# Side-chain swaps in a nanobody against a Streptomyces CBM56 domain-containing protein

Target sequence: MTSGSGTTIWFAPQGFQASFVTVQYRIDGGQPQNHFLSYDSADRRWELPVQVPAGATVTYFFHYQPTTQTSQITTPTYTWKAA

Starting nanobody (VHH): QVQLQESGGGLVQAGGSLRLSCAASGSGYSIIMMGWYRQAPGKEREFVAGITNGGSTKYADSVKGRFTISRDNDTVYLQMNSLKPEDTAVYYCAAWPSPRDDEDNYDHYWGQGTQVTVSS

In silico complex, binder last:
Amino acid sequence: MTSGSGTTIWFAPQGFQASFVTVQYRIDGGQPQNHFLSYDSADRRWELPVQVPAGATVTYFFHYQPTTQTSQITTPTYTWKAA
Amino acid sequence: QVQLQESGGGLVQAGGSLRLSCAASGSGYSIIMMGWYRQAPGKEREFVAGITNGGSTKYADSVKGRFTISRDNDTVYLQMNSLKPEDTAVYYCAAWPSPRDDEDNYDHYWGQGTQVTVSS
Repeated sequence: MTSGSGTTIWFAPQGFQASFVTVQYRIDGGQPQNHFLSYDSADRRWELPVQVPAGATVTYFFHYQPTTQTSQITTPTYTWKAA
Repeated sequence: QVQLQESGGGLVQAGGSLRLSCAASGSGYSIIMMGWYRQAPGKEREFVAGITNGGSTKYADSVKGRFTISRDNDTVYLQMNSLKPEDTAVYYCAAWPSPRDDEDNYDHYWGQGTQVTVSS
């Protein structure tokens, strides 16, 4: 899988499909935000638009369910700093 | 540990409505998502709807516009409208544990299920 952050948090499955994807993210170590992502068929990835202040640090990880199972997988935590 | 108890199932005519409820207990904390799955005879259990502790929702395509998930603290509800015979299944409540407490792969907590039967 691959992922990224900016004004849009995104998750691109590599070699599999997901039934759903959620993200937990924090801005500057603040309160956790838990949200489902939406699949964008044009970009072939799951996306969540977010409001990120300039200079903020976003930490985030994904929780997703592959279509082939009912158990979920948690990704490592990623860090991104907004310009 | 989380214990889930579903209620509200039953027999209803096509086009009708039912409201399912699921109460979570055991106060494991870190229940960041709750939701519903269903399993028809001879089929695999499938995701129906989910809701995060922040109110974000997701629905399976087959139920969009007909089903509404909602949550009040540790109780989740599924309002099912415009029911079809294809919705006949055992409906299971599910609760997702905290992602940071677990390894790479973990299961939901499951309820015992409640039968929904939609007659024509």

The site lay across the target's strands, taking in aromatic Phe20, Phe36 and Phe61 and polar Thr22, Asn34, His63 and Gln65, and extended to a loop bearing Thr70, Gln72 and Thr74. All structures, and every gain or loss of binding, were computed rather than measured.

Numbering is sequential along each chain and follows no antibody scheme. Swapped residues always belong to the binder, and each variant was made from the best design so far, called the baseline.

## Variant 1

The swaps were Asn53→Thr/Pro99→Phe/Arg100→Tyr/Asn105→Ser. Asn53 had hydrogen-bonded to target Asn34, Pro99 and Arg100 had rested on target Phe61, and Asn105 had grazed target Gln72. Arg100 had also bonded to the target's Thr75 backbone.

The substitutions were predicted to reduce affinity. Thr53 kept its bond, but Phe99 and Tyr100 found no lasting partner, and binder Trp96 lost its bond to target Gln72. A looser CDR3 was the likely cost.

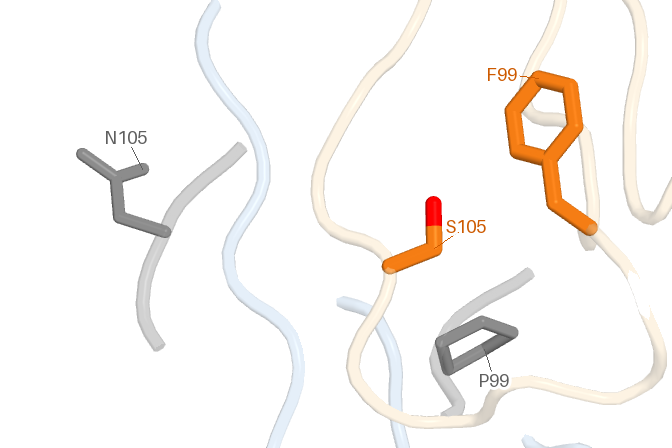
Asn105→Ser and Pro99→Phe, with the old binder laid onto the new pose, old side chains gray and new ones orange; target residues, blue elsewhere, are too distant to draw. Only one of the repeated predictions is pictured each time, with dashes for its possible hydrogen bonds; the text counts only contacts that most of the models share.

## Variant 2

Met33→His/Trp96→Asn replaced a methionine lying against target Phe36 and a tryptophan touching target Phe20 and Gln72.

Note on this pair: it weakened predicted affinity. The binder could not be placed reliably, perhaps because it had given up so much nonpolar surface.

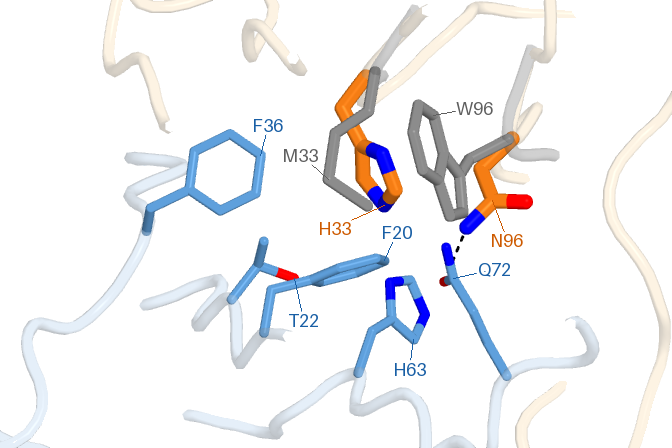
Met33→His and Trp96→Asn, with target Phe20, Phe36 and Gln72.

## Variant 3

Met33→Gln/Arg100→Pro/Tyr106→Phe/His108→Val changed residues whose target partners included, respectively, Phe36, Phe61, His63 and Gln72.

Set against this variant, the baseline was expected to remain the better binder. No dependable complex emerged, so contacts could not explain the loss.

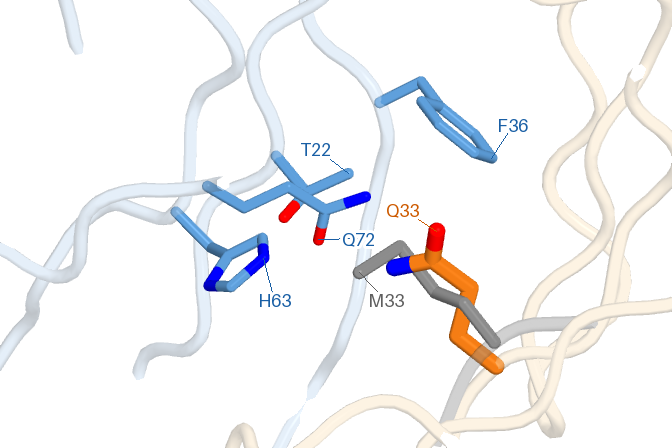
Met33→Gln, with target Thr22, Phe36, His63 and Gln72.

## Variant 4

The swaps were Met33→Gln/Gly54→Asp/Lys58→Ile/Tyr106→Phe. Met33 and Lys58 had leaned on target Phe36, and Tyr106 on target His63 and Thr74. Gly54 had lacked a stable partner.

With these in place, the target was engaged better in the model, and this became the baseline. Binder Gln33 stayed against target Phe36 and hydrogen-bonded to target Gln72, though binder Trp96 lost its own bond there. Asp54 bonded to the backbone and side chain of target Asn34, Ile58 spanned target Phe20 and Phe36, and Phe106 made only glancing contact. New polar bonds and fuller cover of the aromatic patch plausibly contributed together.

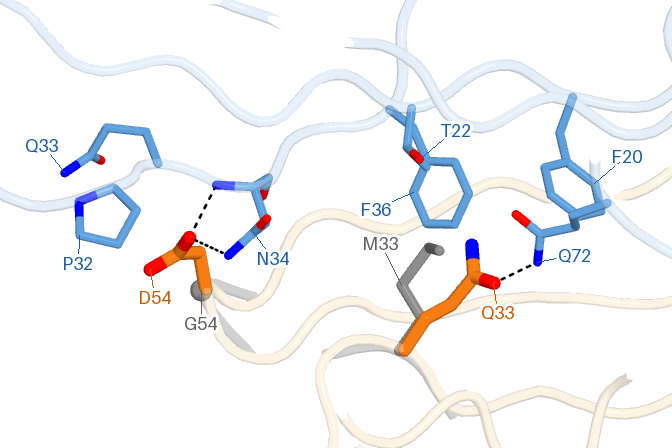
Met33→Gln and Gly54→Asp, with target Gln33, Asn34, Phe36 and Gln72.

## Variant 5

Pro97→Ala/Arg100→Tyr/Asp107→Ser altered CDR3. In this baseline, Pro97 and Arg100 had no persistent target contact, and Asp107 only brushed target Ser71.

With these installed, the nanobody was predicted to be a superior binder, and the swaps were carried forward. None of the new side chains held the target steadily. However, binder Arg45 reached target Thr70 and binder Trp96 hydrogen-bonded to target His63, suggesting an indirect effect through loop shape.

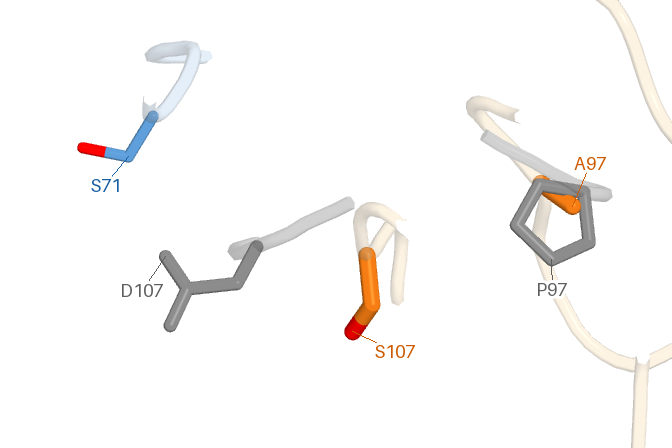
Asp107→Ser and Pro97→Ala, with target Ser71.

## Variant 6

Ser56→Ile/Trp96→Tyr came next. Ser56 had touched target His35 and bonded to the target's Phe36 backbone, while Trp96 had engaged target His63 and Gln72.

On assessment, the variant fell far short of the baseline in predicted binding, and its placement was uncertain. Isoleucine lacks serine's hydroxyl and tyrosine cannot reproduce the indole's geometry, so either swap could have removed an anchor.

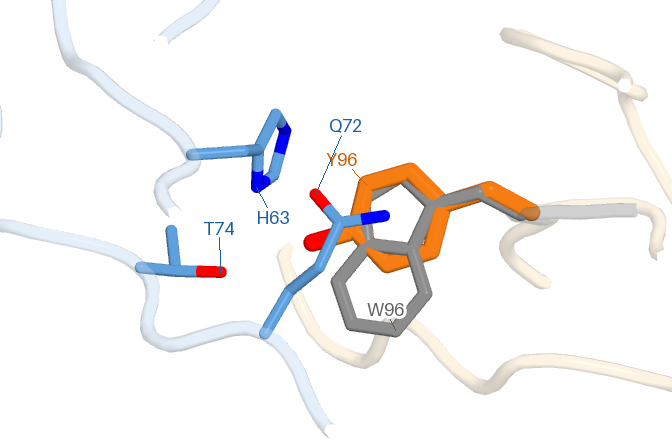
Trp96→Tyr laid onto the earlier design's pose, with target His63, Gln72 and Thr74.

## Variant 7

Trp96→Leu/His108→Val replaced rings that both lay against target Gln72. Trp96 had bonded to target His63, and His108 to target Gln72 and the Thr70 backbone.

The substitutions sharply reduced computed affinity and left no trustworthy binding mode. Neither new side chain can hydrogen-bond, which probably suited this polar patch poorly.

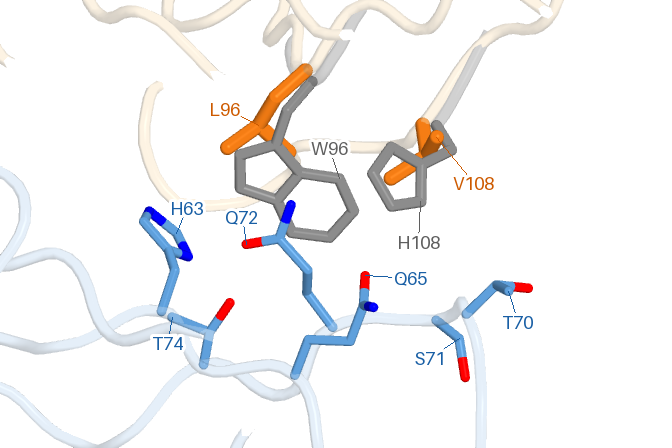
His108→Val and Trp96→Leu overlaid on the earlier pose, with target His63, Thr70 and Gln72.

## Variant 8

Ile58→Leu/Phe106→Trp reshaped nonpolar contacts. Ile58 had covered target Phe20 and Phe36, and Phe106 had by now settled on target Phe61 and His63.

Note on these swaps: predicted affinity weakened. Both positions kept their partners, and binder Glu103 gained a salt bridge to target Arg26. However, binder Gln33 and Trp96 lost their bonds to target Gln72 and His63, respectively. The new shapes may have nudged the polar centre out of alignment.

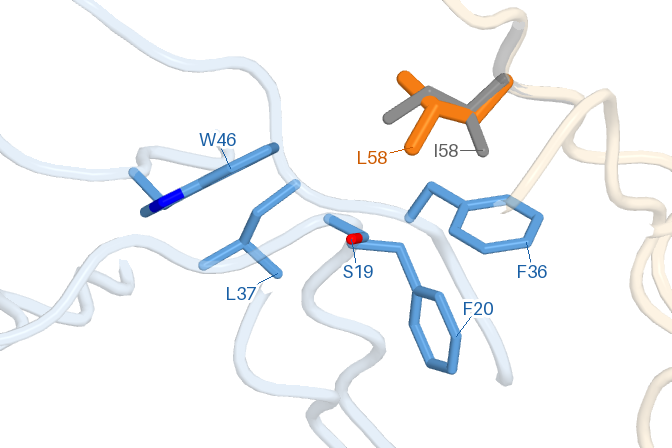
Ile58→Leu, with target Phe20, Phe36 and Trp46.

## Variant 9

The swaps were Ile32→Met/Gln33→Lys/Thr57→Arg. Ile32 had lain against target Asn34, binder Gln33 had bonded to target Gln72, and Thr57 had skimmed target Phe36.

The baseline was predicted to stay the better binder. Met32 also reached target His63, and Lys33 bonded to target Thr22 and Gln72, but binder His108 lost its bond to the target's Thr70 backbone. That loss, or the cost of burying a charge, may have outweighed the gains.

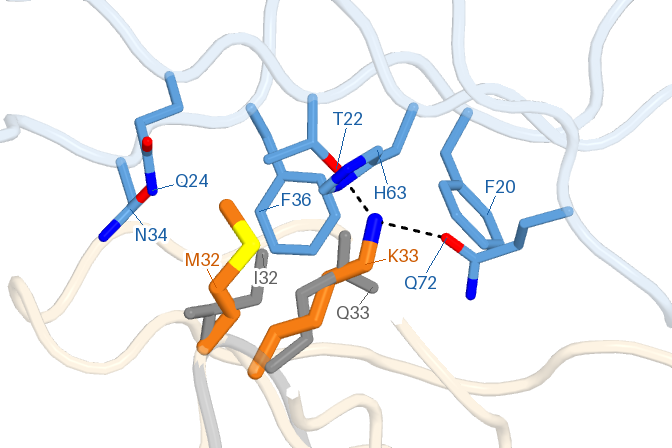
Gln33→Lys and Ile32→Met, with target Thr22, Asn34, His63 and Gln72.

## Variant 10

Asn53→His/Asp54→Leu changed CDR2 residues that had hydrogen-bonded to target Asn34, the first to its side chain and the second to its backbone.

With these in place, modelled engagement of the target was far worse. Both new residues still touched target Asn34, but neither bonded to it. Packing alone apparently could not replace the hydrogen bonds.

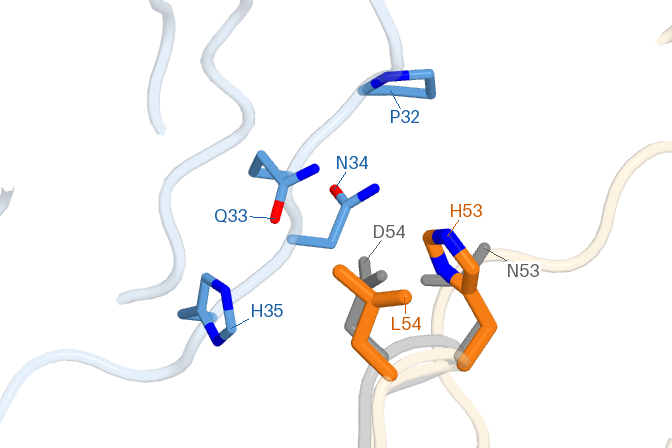
Asp54→Leu and Asn53→His, with target Gln33, Asn34 and His35.

## Variant 11

The swaps were Thr52→Pro/Asp54→Phe/Ser56→Ala/Phe106→Arg. Thr52, Asp54 and Ser56 had bonded to the target backbone at Asn34 and Phe36, while Phe106 had covered target Phe61 and His63.

With these installed, the nanobody was expected to be a much inferior binder, and no reliable complex was found. Stripping the polar groups from CDR2 may have released the target strand, though the new arginine could also have contributed.

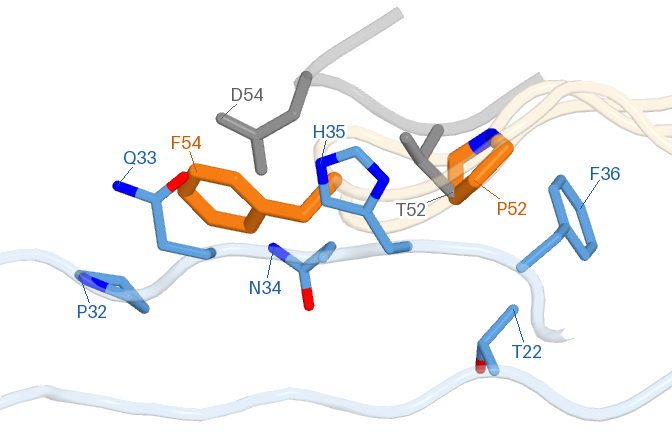
Asp54→Phe and Thr52→Pro overlaid on the earlier pose, with target Asn34, His35 and Phe36.

## Variant 12

Ile32→Asp/Gln33→Glu/Ile58→Thr altered the contacts with target Asn34, Gln72 and the Phe20–Phe36 pair, respectively.

Assessed computationally, the variant greatly underperformed the baseline. Asp32 bonded to target Gln24 and Glu33 to target His63, which lost its bond with binder Trp96. Thr58 no longer reached target Phe20. The new bonds probably did not repay the lost packing and the cost of drawing carboxylates out of water.

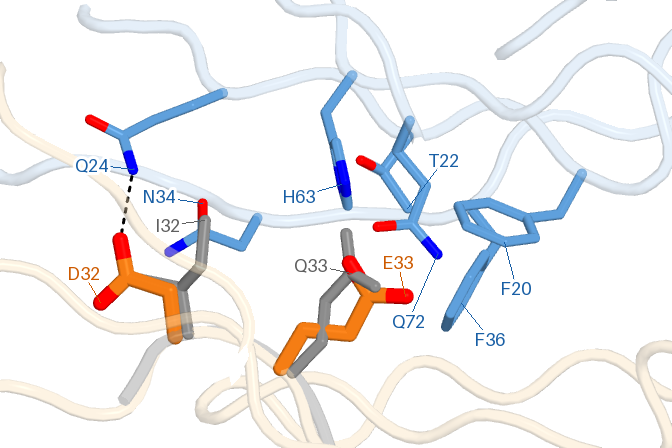
Gln33→Glu and Ile32→Asp, with target Thr22, Gln24, His63 and Gln72.

## Variant 13

The swaps were Asp54→Asn/Thr57→Phe. Asp54 had lain against target Gln33 and Asn34, bonding to the latter's backbone, and Thr57 had grazed target Phe36.

The substitutions enhanced predicted affinity, giving a new baseline. Both positions kept the same contacts, which left the gain unexplained. A neutral amide may have been cheaper to bury than a carboxylate, but its effect could not be separated from that of Phe57.

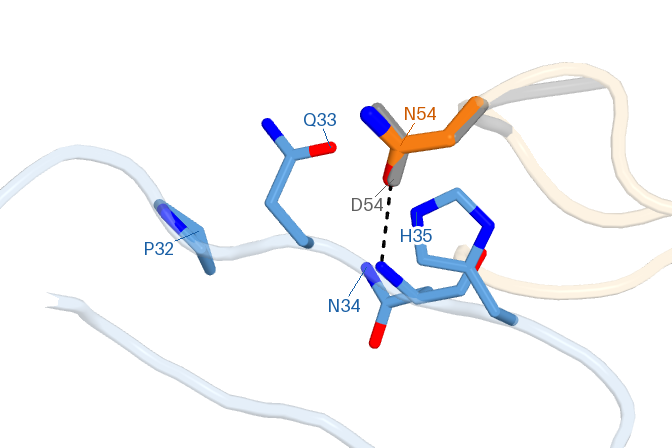
Asp54→Asn, with target Pro32, Gln33, Asn34 and His35.

## Variant 14

Asn53→His/Phe57→Val/Ile58→Lys/His108→Arg followed. Asn53 had bonded to target Asn34, and His108 to target Thr70 and Gln72. Ile58 had covered target Phe20 and Phe36, with Phe57 just brushing the latter.

Note on this set: computed affinity weakened greatly. His53 lost the bond to target Asn34, and Lys58 lost target Phe20. Arg108 held the target's Thr70 backbone but not Gln72. These scattered losses likely added up.

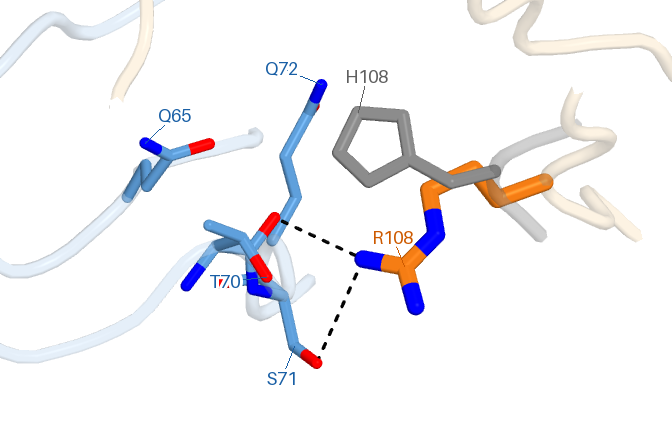
His108→Arg, with target Gln65, Thr70, Ser71 and Gln72.

## Variant 15

In Gly50→Ser/Ile51→Asp/Trp96→Phe, the first two positions had scarcely met target Phe36, whereas Trp96 had bonded to target His63 and pressed against target Gln72.

The baseline was expected to remain much the better binder, and the variant could not be placed with confidence. Phenylalanine lacks the indole NH, and a charge at the usually inward-facing position 51 may have unsettled CDR2.

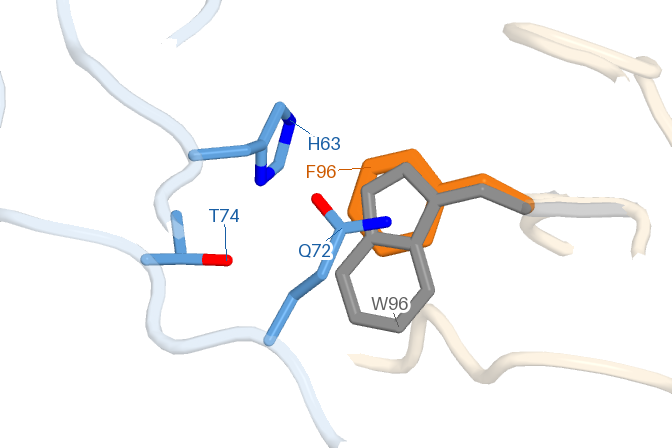
Trp96→Phe overlaid on the earlier pose, with target His63, Gln72 and Thr74.

## Variant 16

Gln33→Leu/Phe57→Tyr replaced a glutamine that now bonded to target Thr22 and Gln72, and a ring at the fringe of target Phe36.

With these in place, the target was predicted to be engaged far worse. Leu33 lay against target Phe20 and Phe36 instead, while Tyr57 stayed peripheral. Binder Ile58 lost target Phe20, and binder Trp96 lost its bond to target His63 and its packing against target Gln72. Leucine may have traded polar links for a patch that was already covered.

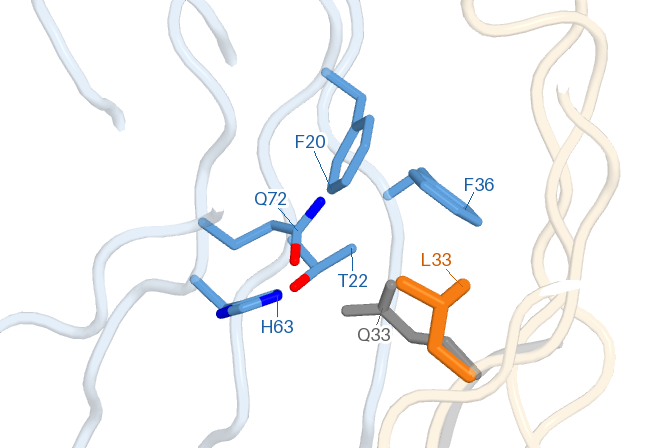
Gln33→Leu, with target Phe20, Thr22, Phe36 and Gln72.

## Variant 17

Ile32→Thr/Phe106→Ile changed the residue beside target Asn34 and the ring against target Phe61 and His63.

With these installed, the nanobody was modelled as a far inferior binder. Both positions kept their partners, but binder Gln33 lost its bond to target Thr22 and binder Arg45 left target Thr70. The smaller side chains perhaps fitted less snugly, though contacts hardly explained so large a drop.

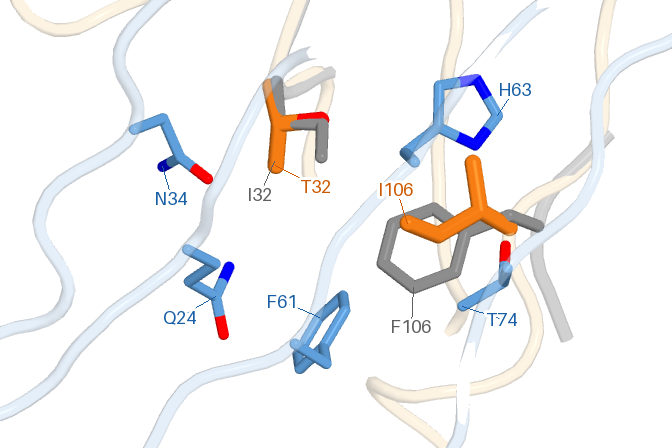
Phe106→Ile and Ile32→Thr, with target Asn34, Phe61 and His63.

## Variant 18

The swaps were Thr52→Glu/Phe57→Asn/Ile58→Gly/Phe106→Asn. Thr52 had lain along target residues 34–36, and Phe57 had skimmed target Phe36. Ile58 and Phe106 had covered the target's aromatic patches.

On assessment, predicted binding fell far below the baseline's, with no credible complex. Lost nonpolar surface and a charge crowded against the strand were both plausible causes.

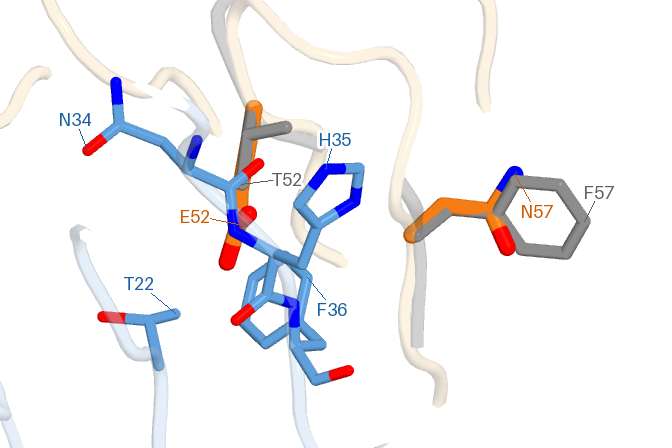
Thr52→Glu and Phe57→Asn overlaid on the earlier pose, with target Asn34, His35 and Phe36.

## Variant 19

The swaps were Gln33→Thr/Ile51→Phe/Thr52→Leu. Binder Gln33 had bonded to target Thr22 and Gln72, Ile51 had grazed target Phe36, and Thr52 had bonded to the target's Asn34 backbone.

The substitutions greatly reduced predicted affinity and left the binder's position unresolved. Thr33 may have been too short to bridge the same partners, and Leu52 had no hydroxyl to offer the strand.

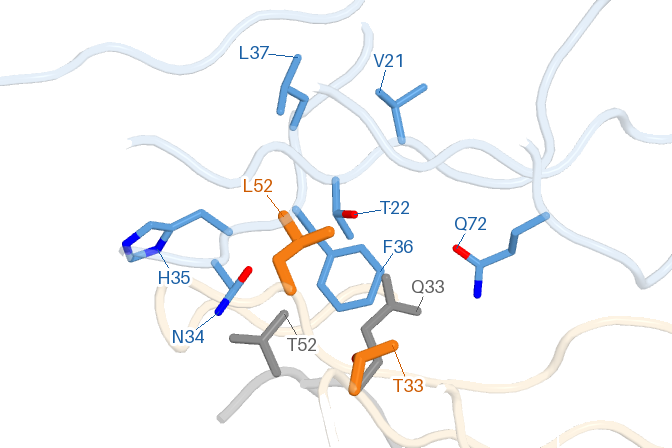
Thr52→Leu and Gln33→Thr overlaid on the earlier pose, with target Thr22, Asn34, Phe36 and Gln72.

## The resulting design

Variant 13 was the best overall, with a confidently modelled interface and far better predicted binding than the start. It carried Met33→Gln/Gly54→Asn/Thr57→Phe/Lys58→Ile/Pro97→Ala/Arg100→Tyr/Tyr106→Phe/Asp107→Ser.

Final sequence: QVQLQESGGGLVQAGGSLRLSCAASGSGYSIIQMGWYRQAPGKEREFVAGITNNGSFIYADSVKGRFTISRDNDTVYLQMNSLKPEDTAVYYCAAWASPYDDEDNFSHYWGQGTQVTVSS

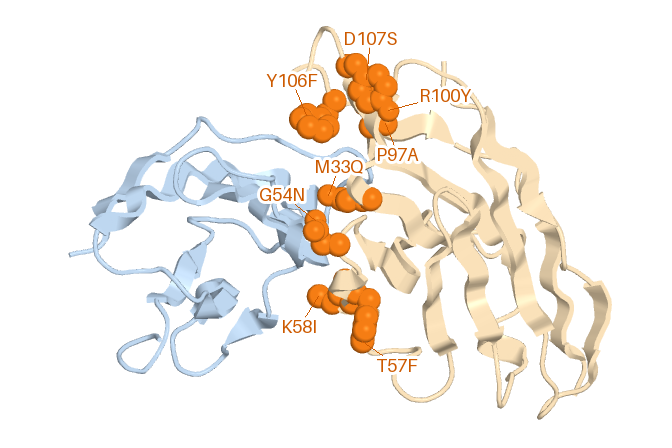
The whole final complex, with the target pale blue, the binder pale orange and side chains that differ from the start as orange spheres.

## What the predictions favored

Every variant combined swaps, so the preferences at single positions remained inferences.

Along target residues 34–36, the predictions favored compact hydrogen-bonding side chains in CDR2. Binder Thr52, Asn54 and Ser56 held the strand's backbone, while Asn53 bonded to the side chain of target Asn34. In the polar centre, they favored binder Gln33 bridging target Thr22 and Gln72, Trp96 bonding to target His63, and His108 holding target Thr70 and Gln72.

Around these bonds, they favored well-fitted nonpolar groups: binder Ile32 against target Asn34, Ile58 across target Phe20 and Phe36, and Phe106 against target Phe61 and His63. The binder's framework also took part, with Phe47 on target Phe20, Tyr37 bonded to target Gln65, and Arg45 and Trp110 at target Thr70.

The changes to avoid were those seen in variants with weaker predicted binding: replacing binder Trp96 or His108, making the strand-binding CDR2 residues nonpolar, putting a charge or leucine at binder position 33, and reshaping or shrinking binder Ile58 and Phe106. A new salt bridge to target Arg26 appeared repeatedly, but never made up for the accompanying losses.